# Mutating a minibinder against a TrmB domain protein

The target is a transcription regulator TrmB N-terminal domain-containing protein from Bacteria candidate phyla.

Target sequence: MTDRKIVTQLIKFGFTVPQAKLYLAGLKLGPELMARLSRQSSVRRTTAYYIMKELMRRGFFSMRKVGKRSYYIATNGKELFKMIRRREKLIKKLLPLLNKLK

Starting minibinder: MSERQRKLARIRELVRFVRENGLKMSARDARAFERAASELAEKLGLSFLVRLIGDLKEAVIDGDKARIKEFADLLLDLIEEESQ

Structure prediction before any mutation:
Amino acid sequence: MTDRKIVTQLIKFGFTVPQAKLYLAGLKLGPELMARLSRQSSVRRTTAYYIMKELMRRGFFSMRKVGKRSYYIATNGKELFKMIRRREKLIKKLLPLLNKLK
Amino acid sequence: MSERQRKLARIRELVRFVRENGLKMSARDARAFERAASELAEKLGLSFLVRLIGDLKEAVIDGDKARIKEFADLLLDLIEEESQ
């Protein structure tokens, strides 16, 4: 499966193009500095920092500091699947409460 | 040919035209492309196409040759997949 094919599937999943490219770079490189992720993904560094904040909030990346450097770690597919299953469980608990609203 | 296949074919035609001619298109032409292509994508229920059609329109307005090619190629791949 080519990089472009993976990007198209991430877009169908709900990613923007820059989000998909940055996430794919993270999956390929493993834990990395933003400078390298930016180069690998062809997403400009300032845009990559902005996007990374959102991806981390959504659970697709985490960050670990080693000394003065920040390493960004893409959530792998197995952990991504676990995240989706937790959201499914939450919705199941939430639905009865929502169904009681007027 | 089904209505679904006709709509997909029409979007494909519009995207191919933009890929080949996007640098020569005005902002008015780009917005007309977006309206026509997005209307068809919405009728098909393919919201991911609508988003990417918007991205392609913005690339045309910006005159960004590389982004026009990138977004058009992504759209054509997605349309081909949906046509199977």

All structures and binding effects here were computed, not measured.

## 1. R51M+E70S+D73E+E81D

Binder R51 grazed target I11, G14 and F15, while E70, D73 and E81 formed salt bridges to target K21, R4 and K5/K12, respectively. The predicted call was much weaker binding, so the starting design remained the parent. The variant found no reliable pose, perhaps because several charge pairs were disturbed together.

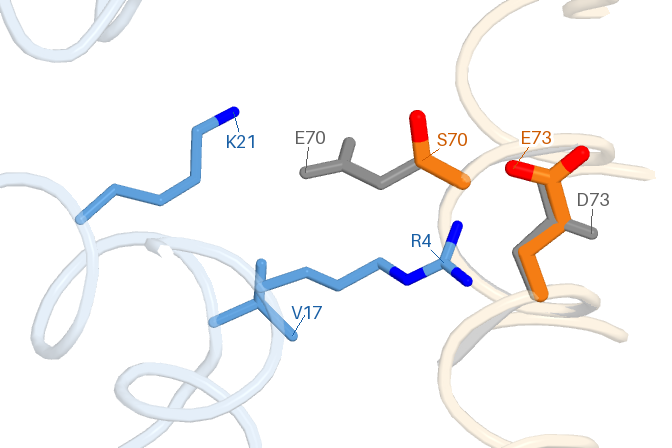
E70S and D73E on the parent's pose near target R4, V17 and K21, with old side chains gray, new ones orange and target residues blue. Only one of the repeated predictions is pictured each time, with dashes for its possible hydrogen bonds; only those that persist from model to model count as bonds in the text.

## 2. F48Y+R67N

Binder F48 rested on target I11 and K12; R67 had no stable partner. In the model, this variant looked neither better nor worse, and the parent stayed. Tyrosine preserved the ring's packing, and N67 made no lasting contact.

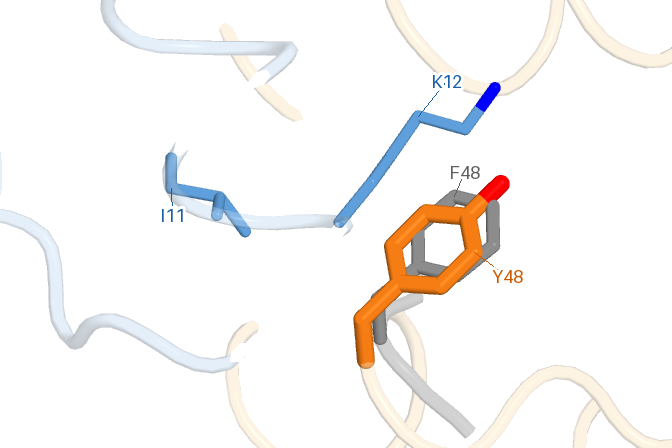
F48Y beside target I11 and K12.

## 3. L52A+R67N

Binder L52, in helix 3, brushed target I11 and V17, and R67 was still unpartnered. The variant was predicted to gain a lot of affinity and became the parent.

A52 and N67 only grazed target I11 and K21, respectively. However, binder R51 now packed on target G14, and D55 met V17 through packing and a backbone hydrogen bond, although D73 lost its bridge to R4. The smaller alanine may have let helix 3 settle closer, but neither mutation was tested alone.

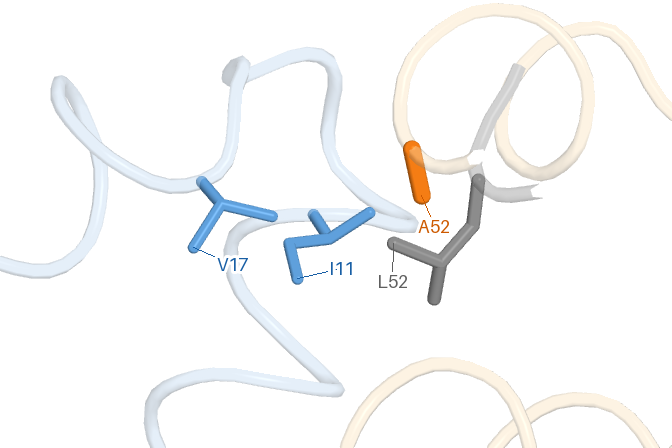
L52A beside target I11 and V17.

## 4. F48Y+A52I+D55N+F71L

Binder F48 and A52 lay near target I11, while D55 and F71 contacted V17. The prediction was a steep drop in binding, and the parent stood. No dependable pose emerged; renewed bulk at 52 and the missing ring at 71 were both plausible causes.

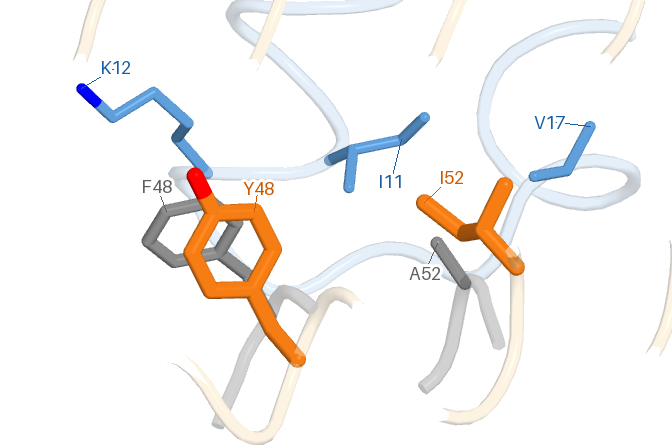
F48Y and A52I near target I11, K12 and V17.

## 5. D77G

Binder D77, in helix 4, formed a salt bridge with target R4. The variant looked like a worse binder in the model and was dropped. Glycine made no lasting contact, and binder E81 lost its hydrogen bond to target Q9. Losing the charge pair probably mattered, and glycine can also loosen a helix.

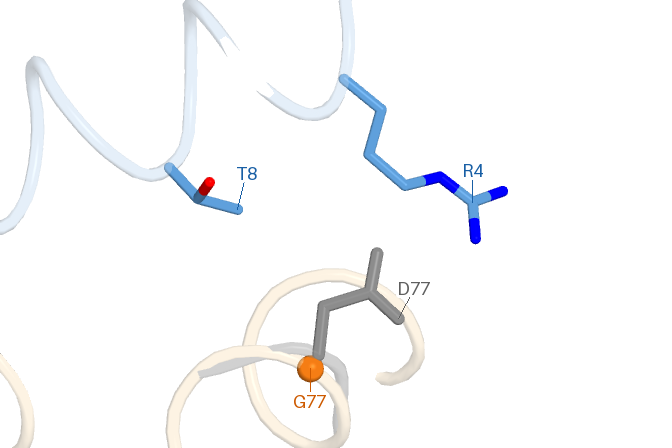
D77G near target R4 and T8.

## 6. E82W

Binder E82 paired with target K12. The variant was expected to lose much of its affinity and was discarded. The model could not place it reliably, suggesting that a bulky, neutral ring was a poor substitute for an acid beside this lysine.

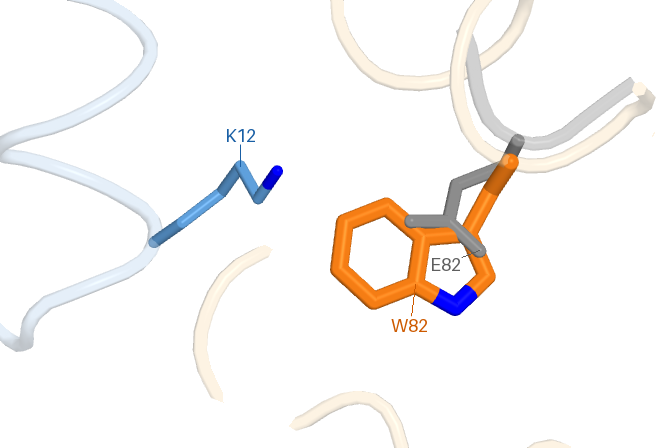
E82W beside target K12.

## 7. R51Y+D55E+E70D+F71Y

Binder R51 and D55 hydrogen-bonded to the target backbone at I11 and V17, respectively; E70 paired with K21, and F71 packed on V17. The computed verdict was far weaker binding, leaving the parent unchanged. There was no convincing pose. Both acids kept their charge but changed reach, which may have mattered, as may losing the arginine.

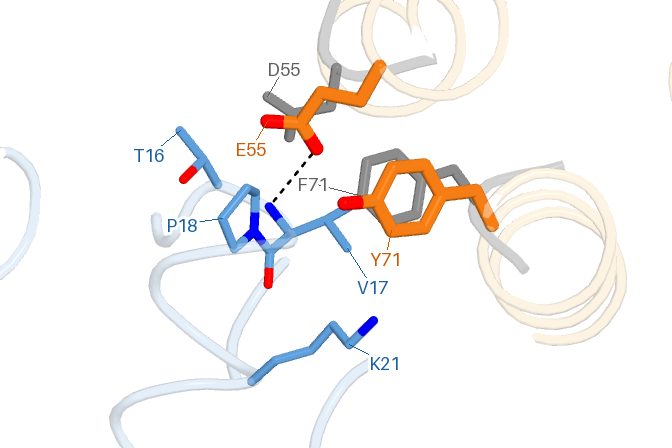
D55E and F71Y near target T16, V17, P18 and K21.

## 8. L74I

Binder L74, in helix 4, packed against target V7 and V17. The variant looked like a better binder in the model and became the parent. Isoleucine packed on target R4 and V17, and binder F71 gained contact with target P18. Branching closer to the backbone apparently suited this patch while keeping it hydrophobic.

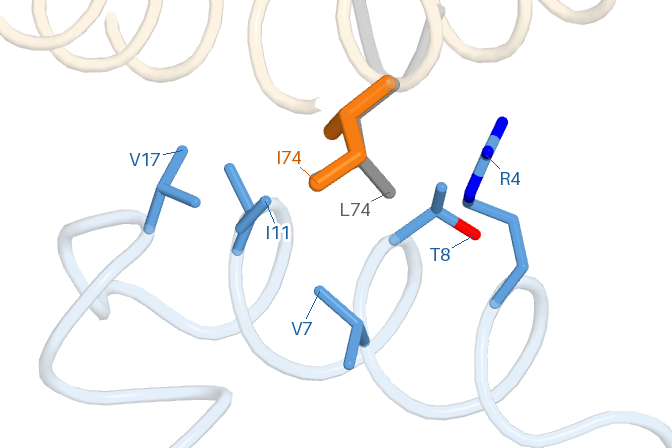
L74I among target R4, V7, T8, I11 and V17.

## 9. F71Y+D77V

Binder F71 covered target V17 and P18, and D77 paired with R4. The variant was predicted to lose affinity and was set aside. Y71 kept the ring's contacts, whereas V77 traded the salt bridge for packing on target T8. As in step 5, the missing acid was the likely cost.

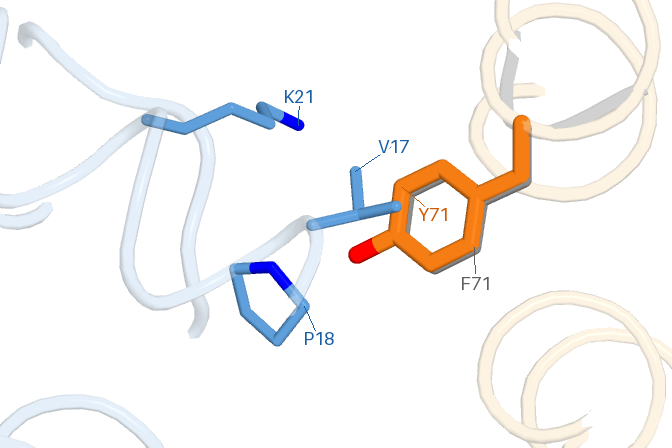
F71Y beside target V17, P18 and K21.

## 10. F48V+D55N+E70R+F71Y

Binder F48 touched target I11 and K12, D55 touched T16 and V17, E70 paired with K21, and F71 covered V17 and P18. The predicted call was sharply reduced binding, so the parent stayed. The binder docked differently, with V48 on target P31 and I73, and R70 bridging to E32 but close to the like-charged R36. Reversing the charge facing K21 may have helped dislodge it.

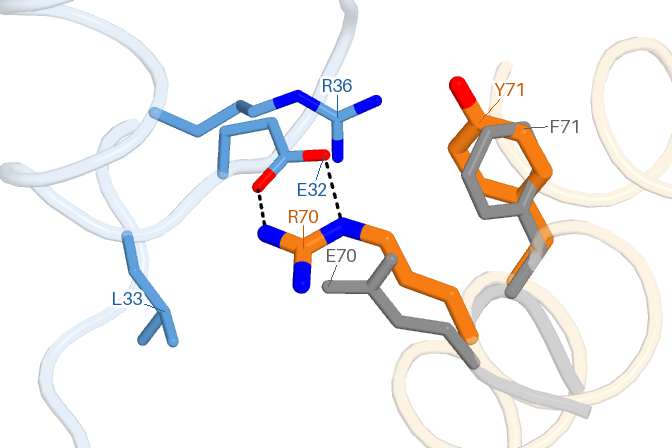
E70R and F71Y near target E32, L33 and R36, with parent and variant superimposed.

## 11. E82K

Binder E82 still formed its salt bridge with target K12. In the model, the variant looked far worse than the parent and was not kept. Lysine now faced lysine, presumably turning attraction into repulsion. Together with step 6, this argued for an acid here.

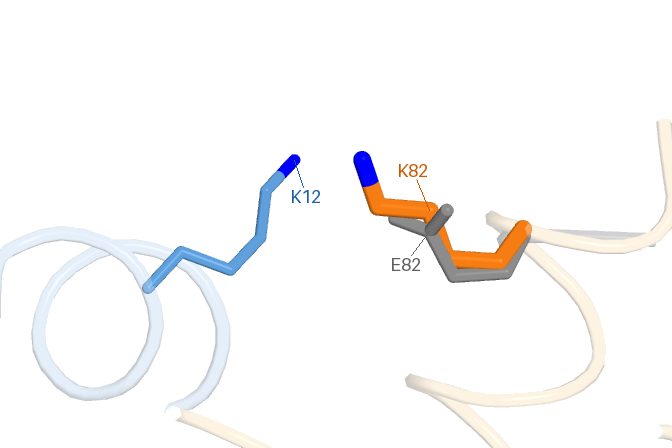
E82K beside target K12.

## 12. E39S+D55S+A59V+F71Y

Binder E39 and A59 had no stable partners, D55 contacted target T16 and V17, and F71 covered V17 and P18. The variant was expected to gain affinity, and all four mutations entered the parent.

S55 kept the backbone hydrogen bond to target V17, and Y71 extended its packing to K21. Binder R51 added hydrogen bonds to the target backbone at G14 and F15, and N67 bonded to K21, though E81 lost its bond to Q9. S39 and V59 stayed out of contact. A compact serine may have allowed a snugger fit, but no single mutation could be credited.

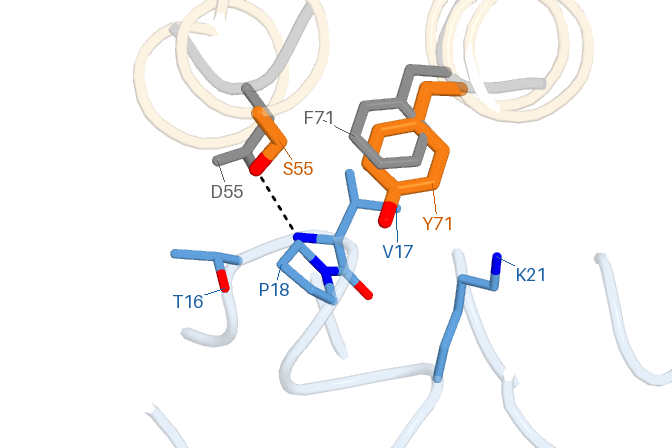
F71Y and D55S near target T16, V17, P18 and K21.

## 13. F48H+R51Q+E70R+D77R

Binder F48 packed on target I11 and K12, R51 gripped the backbone at I11, G14 and F15, and E70 and D77 paired with K21 and R4. The prediction was much poorer binding, and the parent held. The pose shifted, putting H48 on target R64, R70 by E32 and R77 on target Y71. The basic original site probably repelled the new arginines.

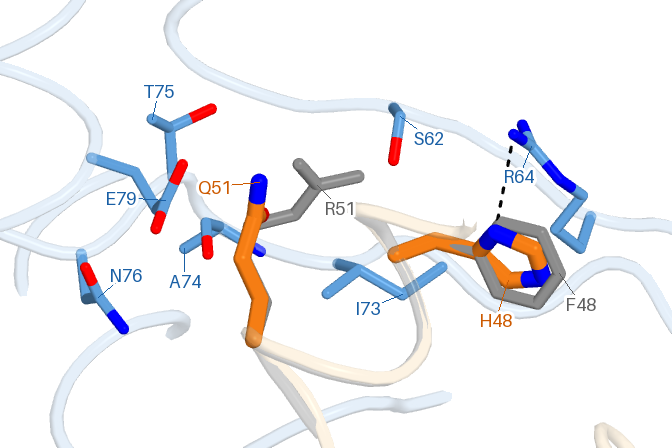
R51Q and F48H near target S62, R64, I73, A74, T75, N76 and E79, with parent and variant superimposed.

## 14. S55Q+E70I+Y71F+E81N

Binder S55 and Y71 lay against target V17, E70 paired with K21, and E81 with K5 and K12. The modelled variant looked like a far worse binder and was dropped. It had no reliable pose. Phenylalanine had served at 71 before, so the lost acids or the longer residue at 55 seemed likelier causes.

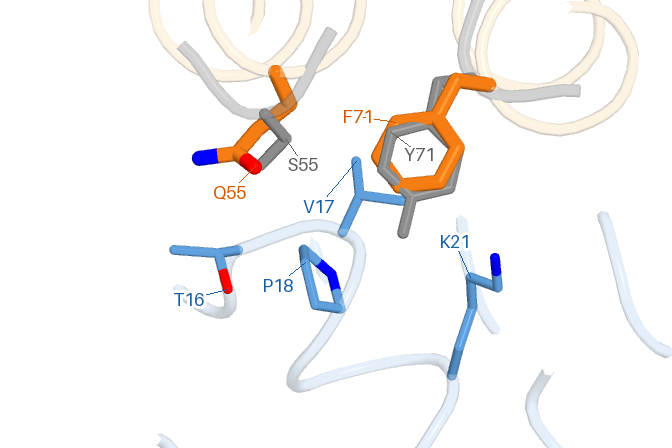
Y71F and S55Q near target T16, V17, P18 and K21.

## 15. E70M+E81D

Binder E70 bridged to target K21, and E81 to K5 and K12. The variant was predicted to lose affinity, so the parent stayed. M70 only brushed K21, and the shorter D81 bridged to K12 alone. Binder E82 also lost its bridge to K12, while D73 regained R4. Both charge and reach appeared to count.

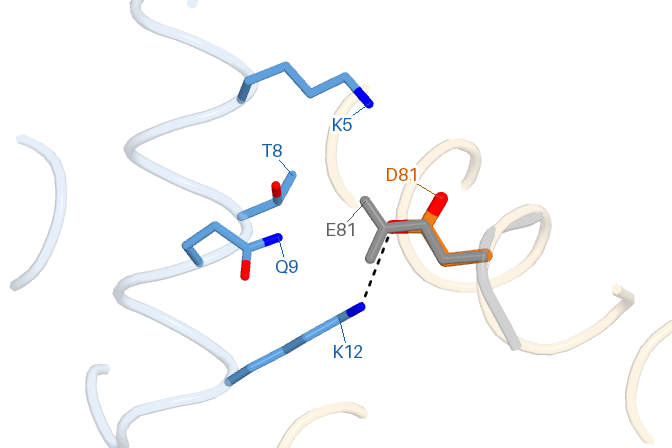
E81D near target K5, T8, Q9 and K12.

## 16. R16E+F48Y

Binder R16, in helix 1, had no stable partner, and F48 packed on target I11 and K12. The computed verdict was essentially unchanged binding, and the parent was retained. E16 stayed out of contact, and Y48 again packed like phenylalanine. Binder E82 lost its bridge to K12, so the contacts did not fully explain the tie.

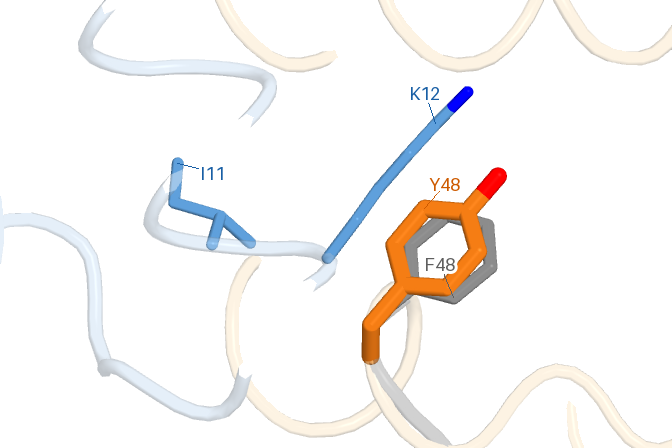
F48Y beside target I11 and K12.

## 17. S55Y+E70W+D73Q+E82Q

Binder S55 bonded to the backbone of target V17, D73 grazed R4, and E70 and E82 paired with K21 and K12. The variant looked much weaker in the model and was discarded. No trustworthy pose appeared, plausibly because large rings crowded the interface while acids were stripped from it.

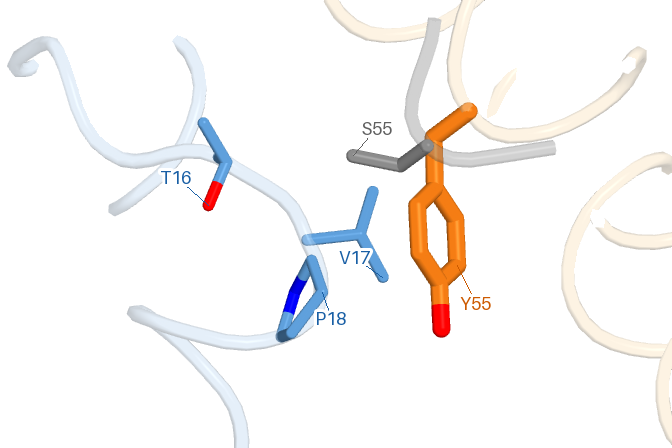
S55Y near target T16, V17 and P18.

## 18. Q5N+E20K+R28E+Y71T

Binder Q5, E20 and R28 had no lasting target contacts, while Y71 spanned target V17, P18 and K21. The variant was expected to lose a great deal of affinity and was not kept. T71 reached only V17, and the other new residues stayed out of contact. Binder I74 gained packing on target V7 and V17, and E81 bonded to Q9. The lost ring was the likeliest cause, though it was not isolated.

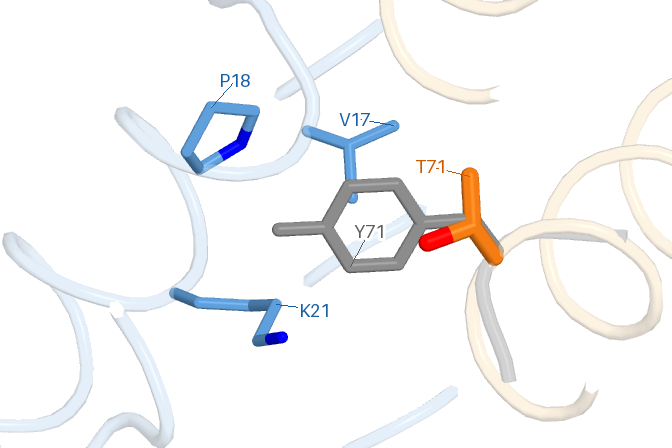
Y71T beside target V17, P18 and K21.

## 19. E70F+D73E+L78Q+E82D

Binder E70 and E82 paired with target K21 and K12, D73 grazed R4, and L78 packed on T8, I11 and K12. The predicted call was far weaker binding, and the parent stayed. The model found no secure pose, perhaps because both a salt bridge and a hydrophobic contact had been removed.

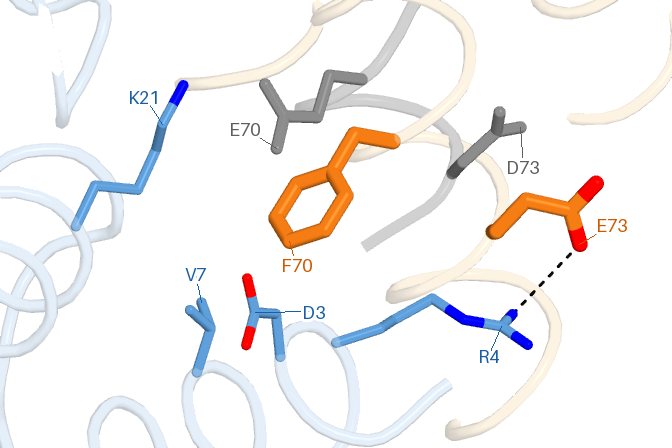
E70F and D73E near target D3, R4, V7 and K21.

## What the target wants

The best design came from step 12 and was predicted to bind far better than the start. It carried E39S+L52A+D55S+A59V+R67N+F71Y+L74I.

Final sequence: MSERQRKLARIRELVRFVRENGLKMSARDARAFERAASSLAEKLGLSFLVRAIGSLKEVVIDGDKANIKEYADILLDLIEEESQ

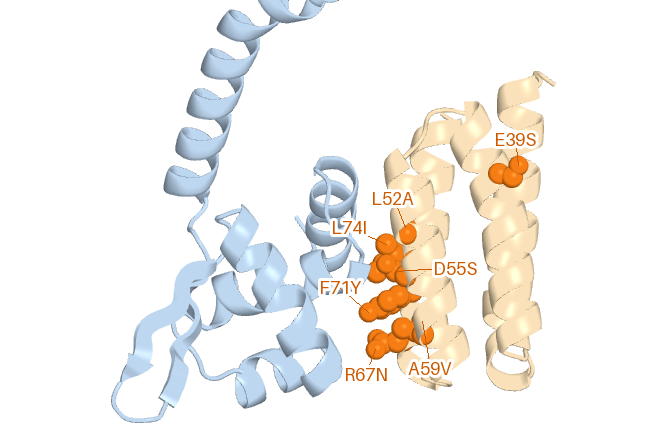
The final complex, with the target pale blue, the binder pale orange and side chains changed from the start as orange spheres.

The predictions favor acids facing the target's basic residues: binder E70 for K21, D77 for R4, E81 for K5 and K12, and E82 for K12. Binder D62, never varied, also paired with target R44.

For packing, they favor phenylalanine or tyrosine at binder 48 against target I11 and K12, and a ring at 71 over V17 and P18. Isoleucine was preferred to leucine at 74, and L78 covered target T8, I11 and K12.

Binder R51 and S55 hydrogen-bonded to the target backbone between I11 and V17, and N67 bonded to K21 and the backbone of S42. The predictions favor small residues at binder 52 and 55, though that evidence came from combined mutations. They disfavor adding bulk there, shrinking the ring at 71, and neutralizing or reversing the acids at 70, 77, 81 and 82.